# A minibinder against ATP synthase subunit F

A phenylalanine on a target helix is the one aromatic residue in this site, among aliphatic side chains, glycines and a few charged groups. The target is subunit F of the A-type ATP synthase from Methanococcus maripaludis, and the binder is a helical protein of 77 residues.

Target sequence: MRIGVVGDPDVVVGFRLAGLTDVYEVKSPEQAAKAIEELNNNSEIGLIITTERIGEQIRDSISGVKKIVVEVPDKNGPIVRENDPVKVLVRNAVGVDIK

Starting binder sequence: SIVEALIPFAQAFAKVVIQVASGGDKEEVKEELNDFLEKVEEFLEEEEEEDEEEIEILQELQKWAKHLIETIEKMES

Structure prediction before any mutation:
Amino acid sequence: MRIGVVGDPDVVVGFRLAGLTDVYEVKSPEQAAKAIEELNNNSEIGLIITTERIGEQIRDSISGVKKIVVEVPDKNGPIVRENDPVKVLVRNAVGVDIK
Amino acid sequence: SIVEALIPFAQAFAKVVIQVASGGDKEEVKEELNDFLEKVEEFLEEEEEEDEEEIEILQELQKWAKHLIETIEKMES
């Protein structure tokens, strides 16, 4: 029984470093939905890992899946998405902000 | 039960993998991976002989966590 992953290009890099081979790199909700369907139909896949962002984009597709689907937050990562206080994250780590 | 444990273990593993992808501190990542491995091992000792499929998934998570530690250690040289 294997683990399948559906993620953005940035996310899948880490899973490939870990050695996983059933990793689907997706760049659109349509691609994500197809990847989820393929993993759900694969009898060797027992668990699917994806991100909360992808899950929200294709919620209907995931709700129909019978296998365990794990959604991981990536809210820590997207600096662009952060409320301009991206510096807050850096500040927390190093305290570089002089204001 | 083993089914109830699959989700939090898979989440913990995936969060550490994402830390690696985001350029996380290698020492912190290795520490978390070793803690993860210990927790899975303890859980499997308590839940032996339940569903083989779920046990196999947990063992796959252990395999990938160990492999990731090895990969990180190679990058340090």

All structures here are computed, and every gain, loss or tie is a calculated estimate, not a measurement. Substitutions always refer to the binder, and each variant is built on and compared with the baseline, the best design so far.

## The contact faces of helices 1 and 3

What does p.Phe13Leu + p.Leu68Met do? Binder Phe13 grazes target Phe15, Ala18 and Leu20, while binder Leu68 rests on target Leu17 and Ala18. The pair is predicted to impair binding and is dropped. No reliable pose emerges, so the cause is uncertain, although keeping both positions hydrophobic is evidently not enough.

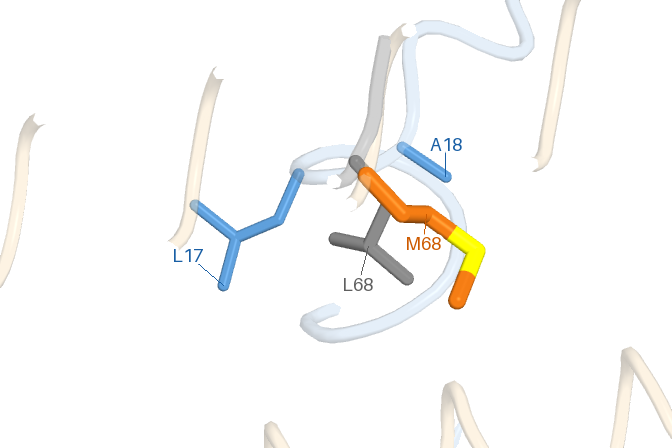
p.Leu68Met overlaid on the earlier pose near target Leu17 and Ala18, with the old side chain gray, the new one orange and target residues blue. The close-ups each come from a single predicted structure, whose polar contacts are dashed; only those that persist from model to model count as bonds in the text.

How does p.Val3Lys + p.Ile7Ala fare? Binder Val3 has no stable partner, and Ile7 only brushes target Ile68 and Val70. Predicted affinity is essentially unchanged, so the baseline stays. Ala7 keeps those light contacts, Lys3 skims target Ile68, and binder Gln11 gains a hydrogen bond to the backbone of target Glu71. This end of helix 1 seems tolerant.

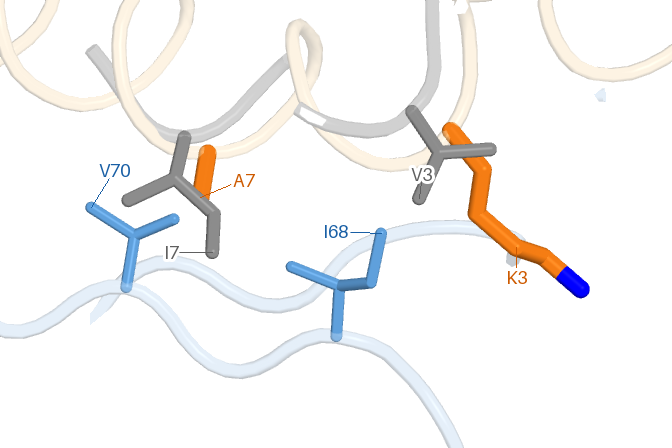
p.Ile7Ala and p.Val3Lys beside target Ile68 and Val70.

What follows from p.Glu53Asp + p.Trp64Ala? Binder Glu53 lies against target Met1, and Trp64 against target Gly19 and Leu20. Predicted affinity increases greatly, and this variant becomes the baseline. Asp53 still meets target Met1, Ala64 lightly touches target Ala18 and Leu20, and binder His67 now reaches target Gly19. Removing the bulky indole may let helix 3 settle better, though the two substitutions are not tested separately.

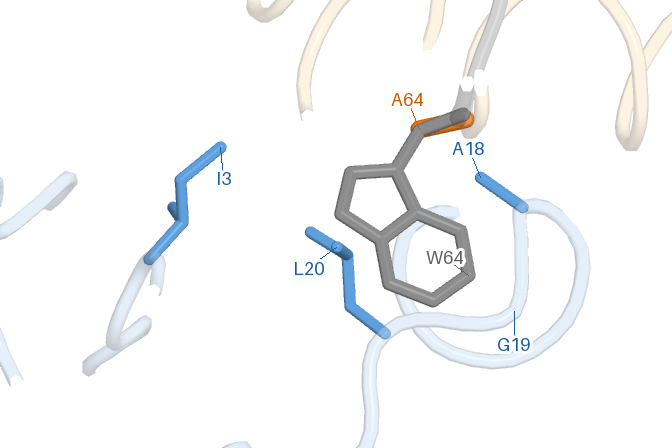
p.Trp64Ala near target Ala18, Gly19 and Leu20.

## The target helix and the Met1 end

What happens with p.Val17Ile + p.Asp53Val + p.Glu56Pro + p.Leu68Ile? Binder Val17 sits on target Gly14 and Phe15, and Leu68 on target Leu17 and Ala18. Binder Asp53 contacts target Met1, whose backbone forms a hydrogen bond with binder Glu56. The calculation strongly disfavors the set, and it is discarded. The other positions keep their partners, but Pro56 loses that bond. Proline may also distort helix 3, although any of the substitutions could contribute.

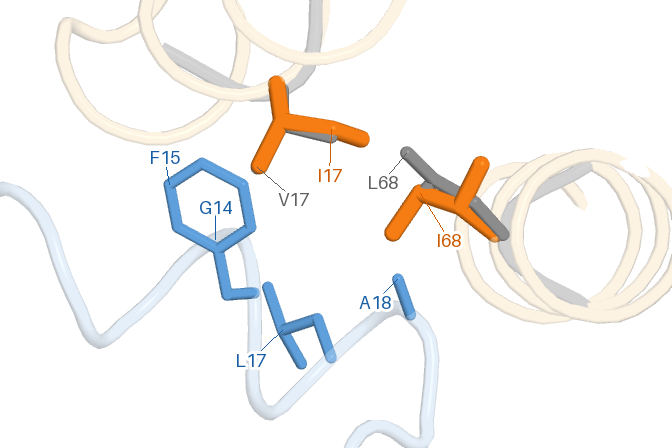
p.Leu68Ile and p.Val17Ile against target Gly14, Phe15, Leu17 and Ala18.

Where does p.Ile57Ser + p.Ala64Ile lead? Binder Ile57 covers target Met1, Gly46 and Leu47, while Ala64 grazes target Ala18 and Leu20. Predicted affinity decreases sharply, and the baseline stands. Ser57 makes only faint contact. Ile64 presses on its neighbours, while binder His67 loses target Gly19 and binder Thr71 loses its hydrogen bond to the target Leu17 backbone. Plausibly, hydrophobic cover disappears at one spot while bulk crowds another.

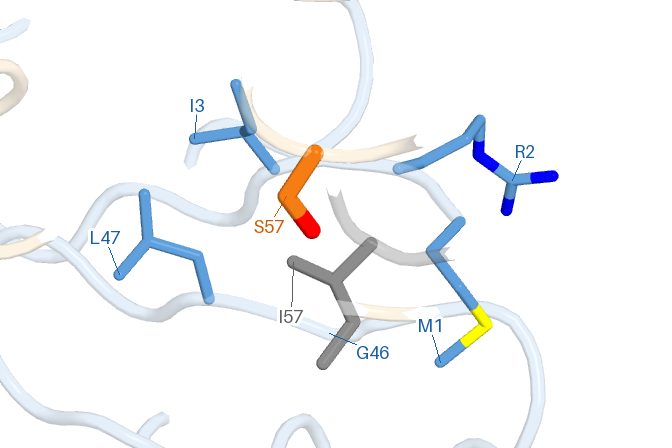
p.Ile57Ser beside target Met1, Ile3, Gly46 and Leu47.

What comes of p.Lys15Arg + p.Asp35Asn? Binder Lys15 leans on target Val72, and Asp35, on helix 2, makes no lasting contact. The calculation shows no appreciable change, and neither is retained. Arg15 keeps the same partner, as suits another long, positive side chain, while Asn35 stays out of the interface.

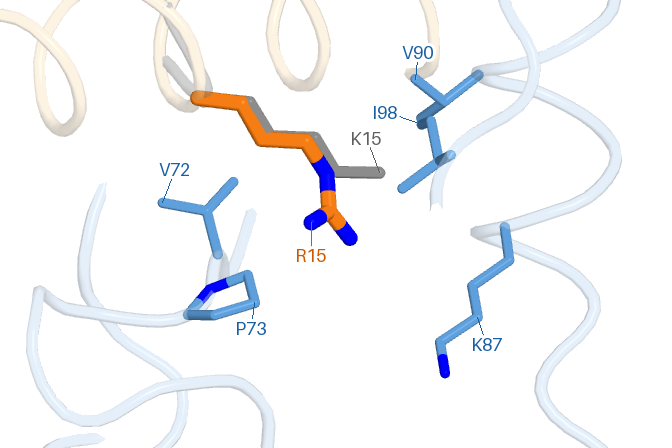
p.Lys15Arg near target Val72 and Pro73, with the old binder overlaid on the new pose.

## Around target Gly14 and Ala18

How does the interface respond to p.Ile7Met + p.Val17Tyr + p.Val20Leu + p.Leu68Ile? Binder Ile7 now packs against target Ile68, and Val17 against target Gly14 and Phe15. Binder Val20 skims target Leu17, and Leu68 meets target Leu17 and Ala18. The combination is predicted to impair binding severely and is set aside. Without a dependable pose, one can only suspect that tyrosine is too large to lie where valine meets the target helix.

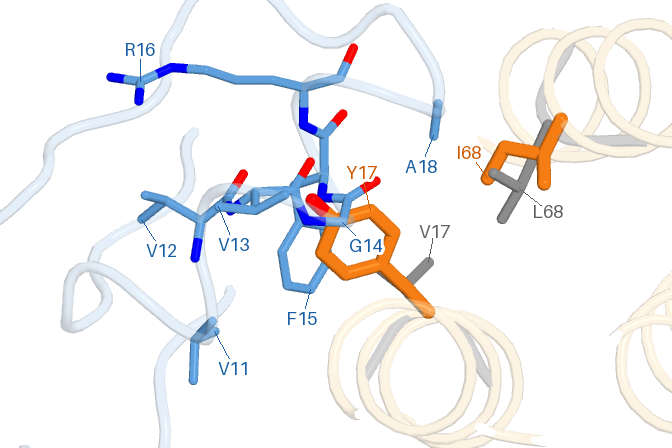
p.Val17Tyr and p.Leu68Ile overlaid on the earlier pose near target Gly14, Phe15 and Ala18.

And p.Val17His + p.Asp53Thr + p.Glu60Ile + p.Leu68Val? In the baseline, binder Val17 contacts target Gly14 and Phe15, Asp53 target Met1, Glu60 target Ile3, and Leu68 target Leu17 and Ala18. This variant is heavily disfavored by the calculation and goes no further. Its placement is unresolved. A polar ring at 17 and a shorter side chain at 68 could both spoil hydrophobic packing.

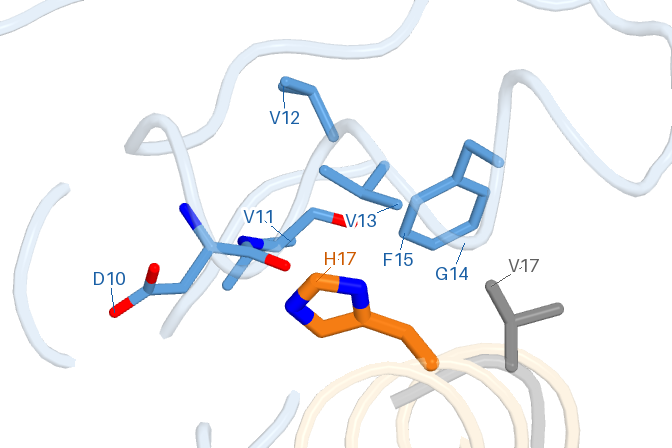
p.Val17His overlaid on the earlier pose near target Gly14 and Phe15.

What is the effect of p.Ala14Ser + p.Gln19Trp + p.Ala64Trp + p.Leu68Trp? Binder Ala14 nestles against target Phe15 and Val72, and Gln19 has no steady partner. Binder Ala64 brushes target Ala18 and Leu20, while Leu68 rests on target Leu17 and Ala18. A large decrease in predicted affinity leaves the baseline in place. Trp64 and Trp68 both hydrogen-bond to the target Ala18 backbone, but the pose shifts. Ser14 loses contact, and binder Ala10 and Gln11 leave target Val70. The new bonds apparently cannot repay the lost packing.

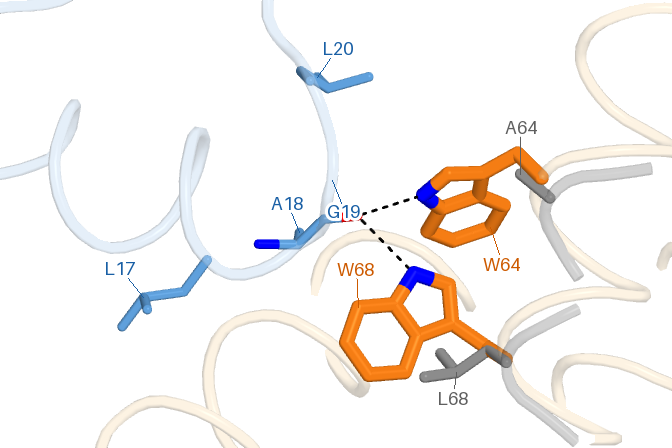
p.Leu68Trp and p.Ala64Trp near target Leu17, Ala18, Gly19 and Leu20, with the old binder overlaid on the new pose.

What about p.Ile7Met + p.Val17Leu? Binder Ile7 touches target Ile68, and Val17 touches target Gly14 and Phe15. These substitutions are predicted to impair binding greatly and are not kept. Met7 adds target Val70 and Leu17 adds target Ala18, yet binder Phe13, His67 and Thr71 lose their holds on target Phe15, Gly19 and Leu17, respectively. Glycine lets a partner approach closely, so extra bulk opposite it may pry neighbouring contacts apart. A role for Met7 remains possible.

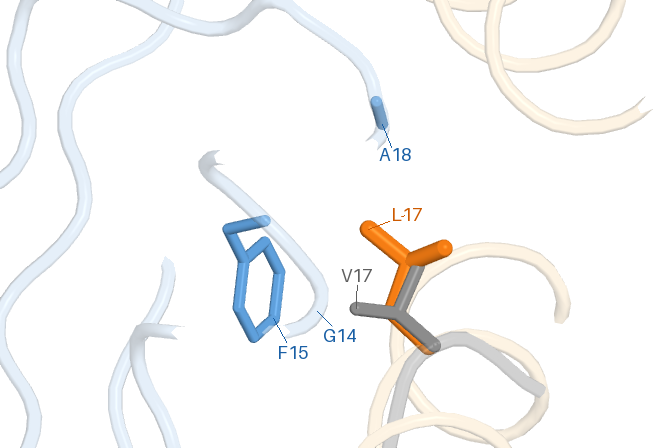
p.Val17Leu against target Gly14, Phe15 and Ala18.

## The target strands and adjoining loops

How is p.Gln11Glu + p.Ser22Gln + p.Asp53Gly + p.Ile57Leu received? Binder Gln11 lies on target Val70 and Val72, Ser22 on target Lys75, Asp53 on target Met1, and Ile57 on target Met1, Gly46 and Leu47. Predicted affinity holds about level, and the baseline is retained. Glu11 keeps its partners, Gln22 hydrogen-bonds to the target Asp74 backbone, and Gly53 hardly reaches target Met1. Leu57 preserves the hydrophobic cover and adds target Arg2. Leucine thus seems acceptable at 57, and the side chain at 53 may matter little.

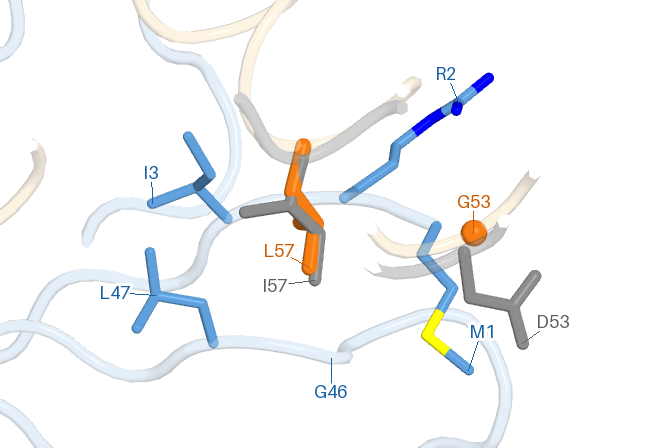
p.Ile57Leu and p.Asp53Gly beside target Met1, Arg2, Gly46 and Leu47.

What results from p.Lys15Tyr + p.Asp53Glu + p.Glu56Phe + p.Ala64Glu? Binder Lys15 contacts target Val72, Asp53 and Glu56 engage target Met1, and Ala64 grazes target Ala18 and Leu20. The variant is disfavored by the calculation and left behind. Tyr15 turns to target Lys75, Glu53 stays on target Met1, and Phe56 gives up the backbone hydrogen bond. Glu64 meets target Leu20 as binder His67 loses target Gly19. The missing bond and a charge beside leucine are both plausible costs.

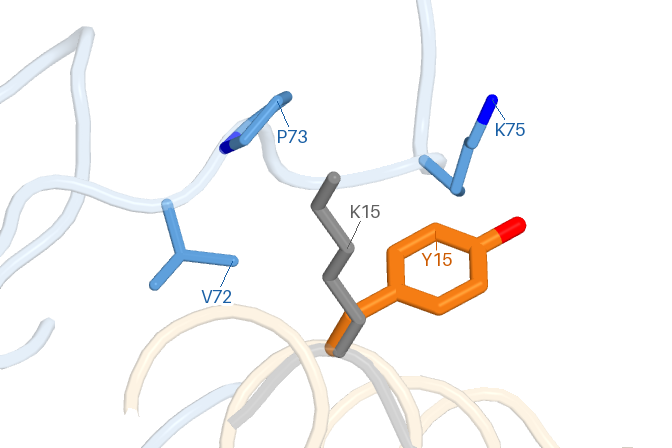
p.Lys15Tyr near target Val72, Pro73 and Lys75.

Consider p.Ala10Leu + p.Ala64Pro: what changes? Binder Ala10 sits on target Val70, and Ala64 lightly meets target Ala18 and Leu20. Predicted affinity decreases steeply, so the pair is rejected. Leu10 adds target Leu47 and Pro64 packs more firmly, but binder Ile7, Gln11 and Lys15 lose contacts along target Ile68 to Val72. Leucine may lift helix 1 away, and proline may bend helix 3.

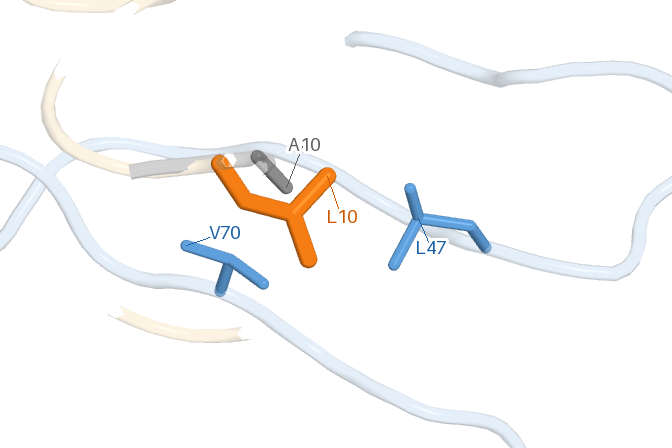
p.Ala10Leu against target Leu47 and Val70.

## The target helix and its surroundings

What does the calculation make of p.Ile7Thr + p.Phe13Arg + p.His67Tyr + p.Leu68Phe? Binder Ile7 contacts target Ile68, Phe13 target Phe15, His67 target Ala18 and Gly19, and Leu68 target Leu17 and Ala18. It strongly disfavors this variant, which is not carried forward. No trustworthy pose is available to explain why. Arginine could be a poor partner for this hydrophobic surface, and larger rings could crowd helix 3.

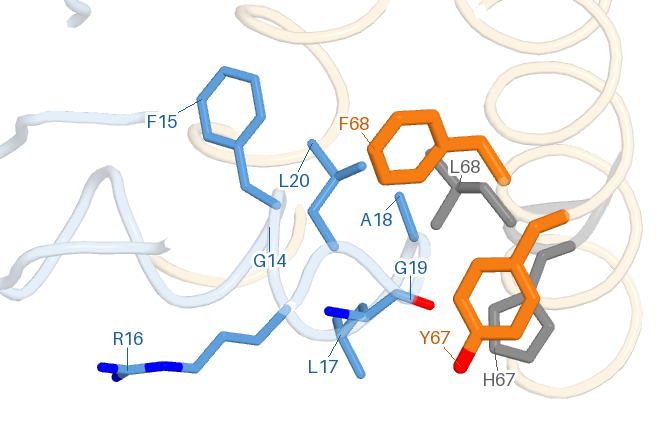
p.His67Tyr and p.Leu68Phe overlaid on the earlier pose near target Leu17, Ala18 and Gly19.

How does p.Ile18Val + p.Glu38Arg compare? Binder Ile18 rests against target Asp74, while Glu38 has no persistent contact. The predicted effect on binding is neutral, and the baseline continues. Val18 still reaches target Asp74, and Arg38 finds no partner. A slightly smaller side chain at 18 and a charge reversal outside the interface both appear tolerable.

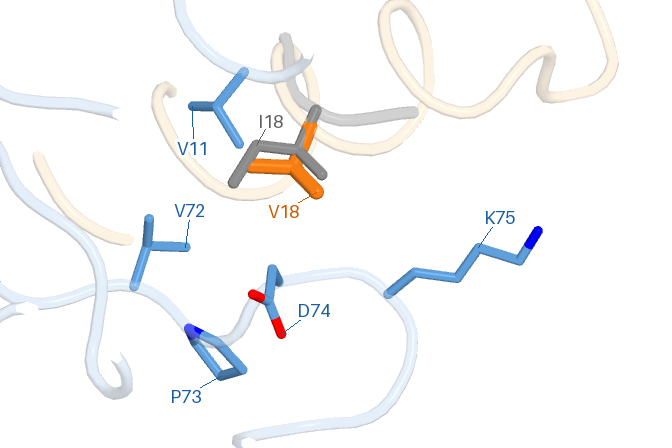
p.Ile18Val near target Val11, Val72 and Asp74.

What does p.Lys15Arg + p.Ala21Ile + p.Glu38Arg + p.Glu41Ala bring? Binder Lys15 lies on target Val72, Ala21 skims target Asp10, Val11 and Gly14, and neither glutamate steadily touches the target. The set is predicted to improve binding and becomes the baseline. Ile21 packs against target Val11, as binder Ile18 now does, and binder Ala10 regains target Leu47. Arg15 only brushes target Val72 and Pro73, while positions 38 and 41 remain uninvolved. Both arginines appeared earlier in neutral variants, which makes the hydrophobic contact at 21 an attractive explanation, though no variant isolates it.

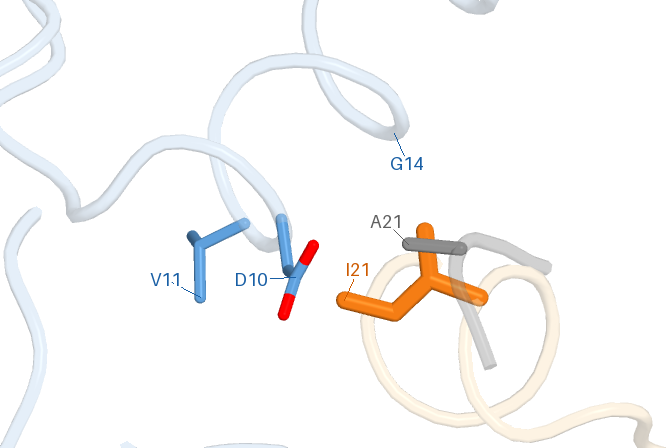
p.Ala21Ile beside target Asp10, Val11 and Gly14.

## The whole interface

The best design carries p.Lys15Arg + p.Ala21Ile + p.Glu38Arg + p.Glu41Ala + p.Glu53Asp + p.Trp64Ala. Its predicted affinity is far above that of the start, and its interface is modelled with confidence.

Final binder sequence: SIVEALIPFAQAFARVVIQVISGGDKEEVKEELNDFLRKVAEFLEEEEEEDEDEIEILQELQKAAKHLIETIEKMES

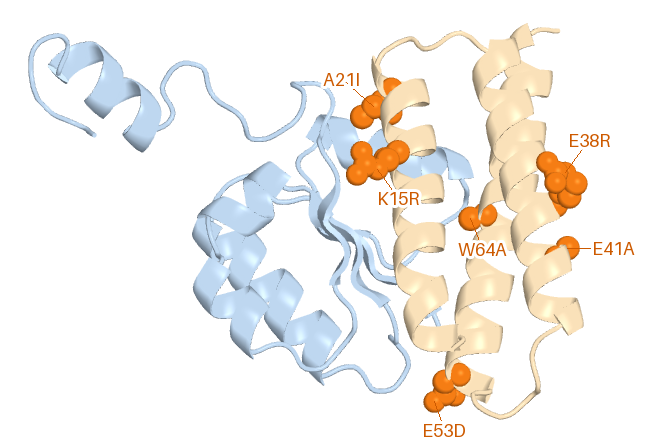
The final complex, with the target pale blue, the binder pale orange and side chains that differ from the start as orange spheres.

Because substitutions come in groups, preferences at single positions are inferences. On binder helix 1, the predictions favor small Ala10 and Ala14 against target Val70, Val72 and Phe15, with Phe13 alongside. They favor compact Val17 opposite target Gly14, and aliphatic side chains at 18 and 21 over target Val11.

On binder helix 3, they favor isoleucine or leucine at 57 over target Met1, Gly46 and Leu47, a small residue at 64, and leucine at 68 against target Leu17 and Ala18. Binder Glu60 and Leu61 cover target Ile3, His67 meets target Ala18 and Gly19, and Glu56 and Thr71 hydrogen-bond to the target backbone.

The predictions argue against enlarging binder positions 10, 17 or 64, replacing Leu68, losing the Glu56 hydrogen bond, or putting proline in helix 3. Above all, they favor a close hydrophobic fit, with bulk added only where it leaves neighbouring contacts in place.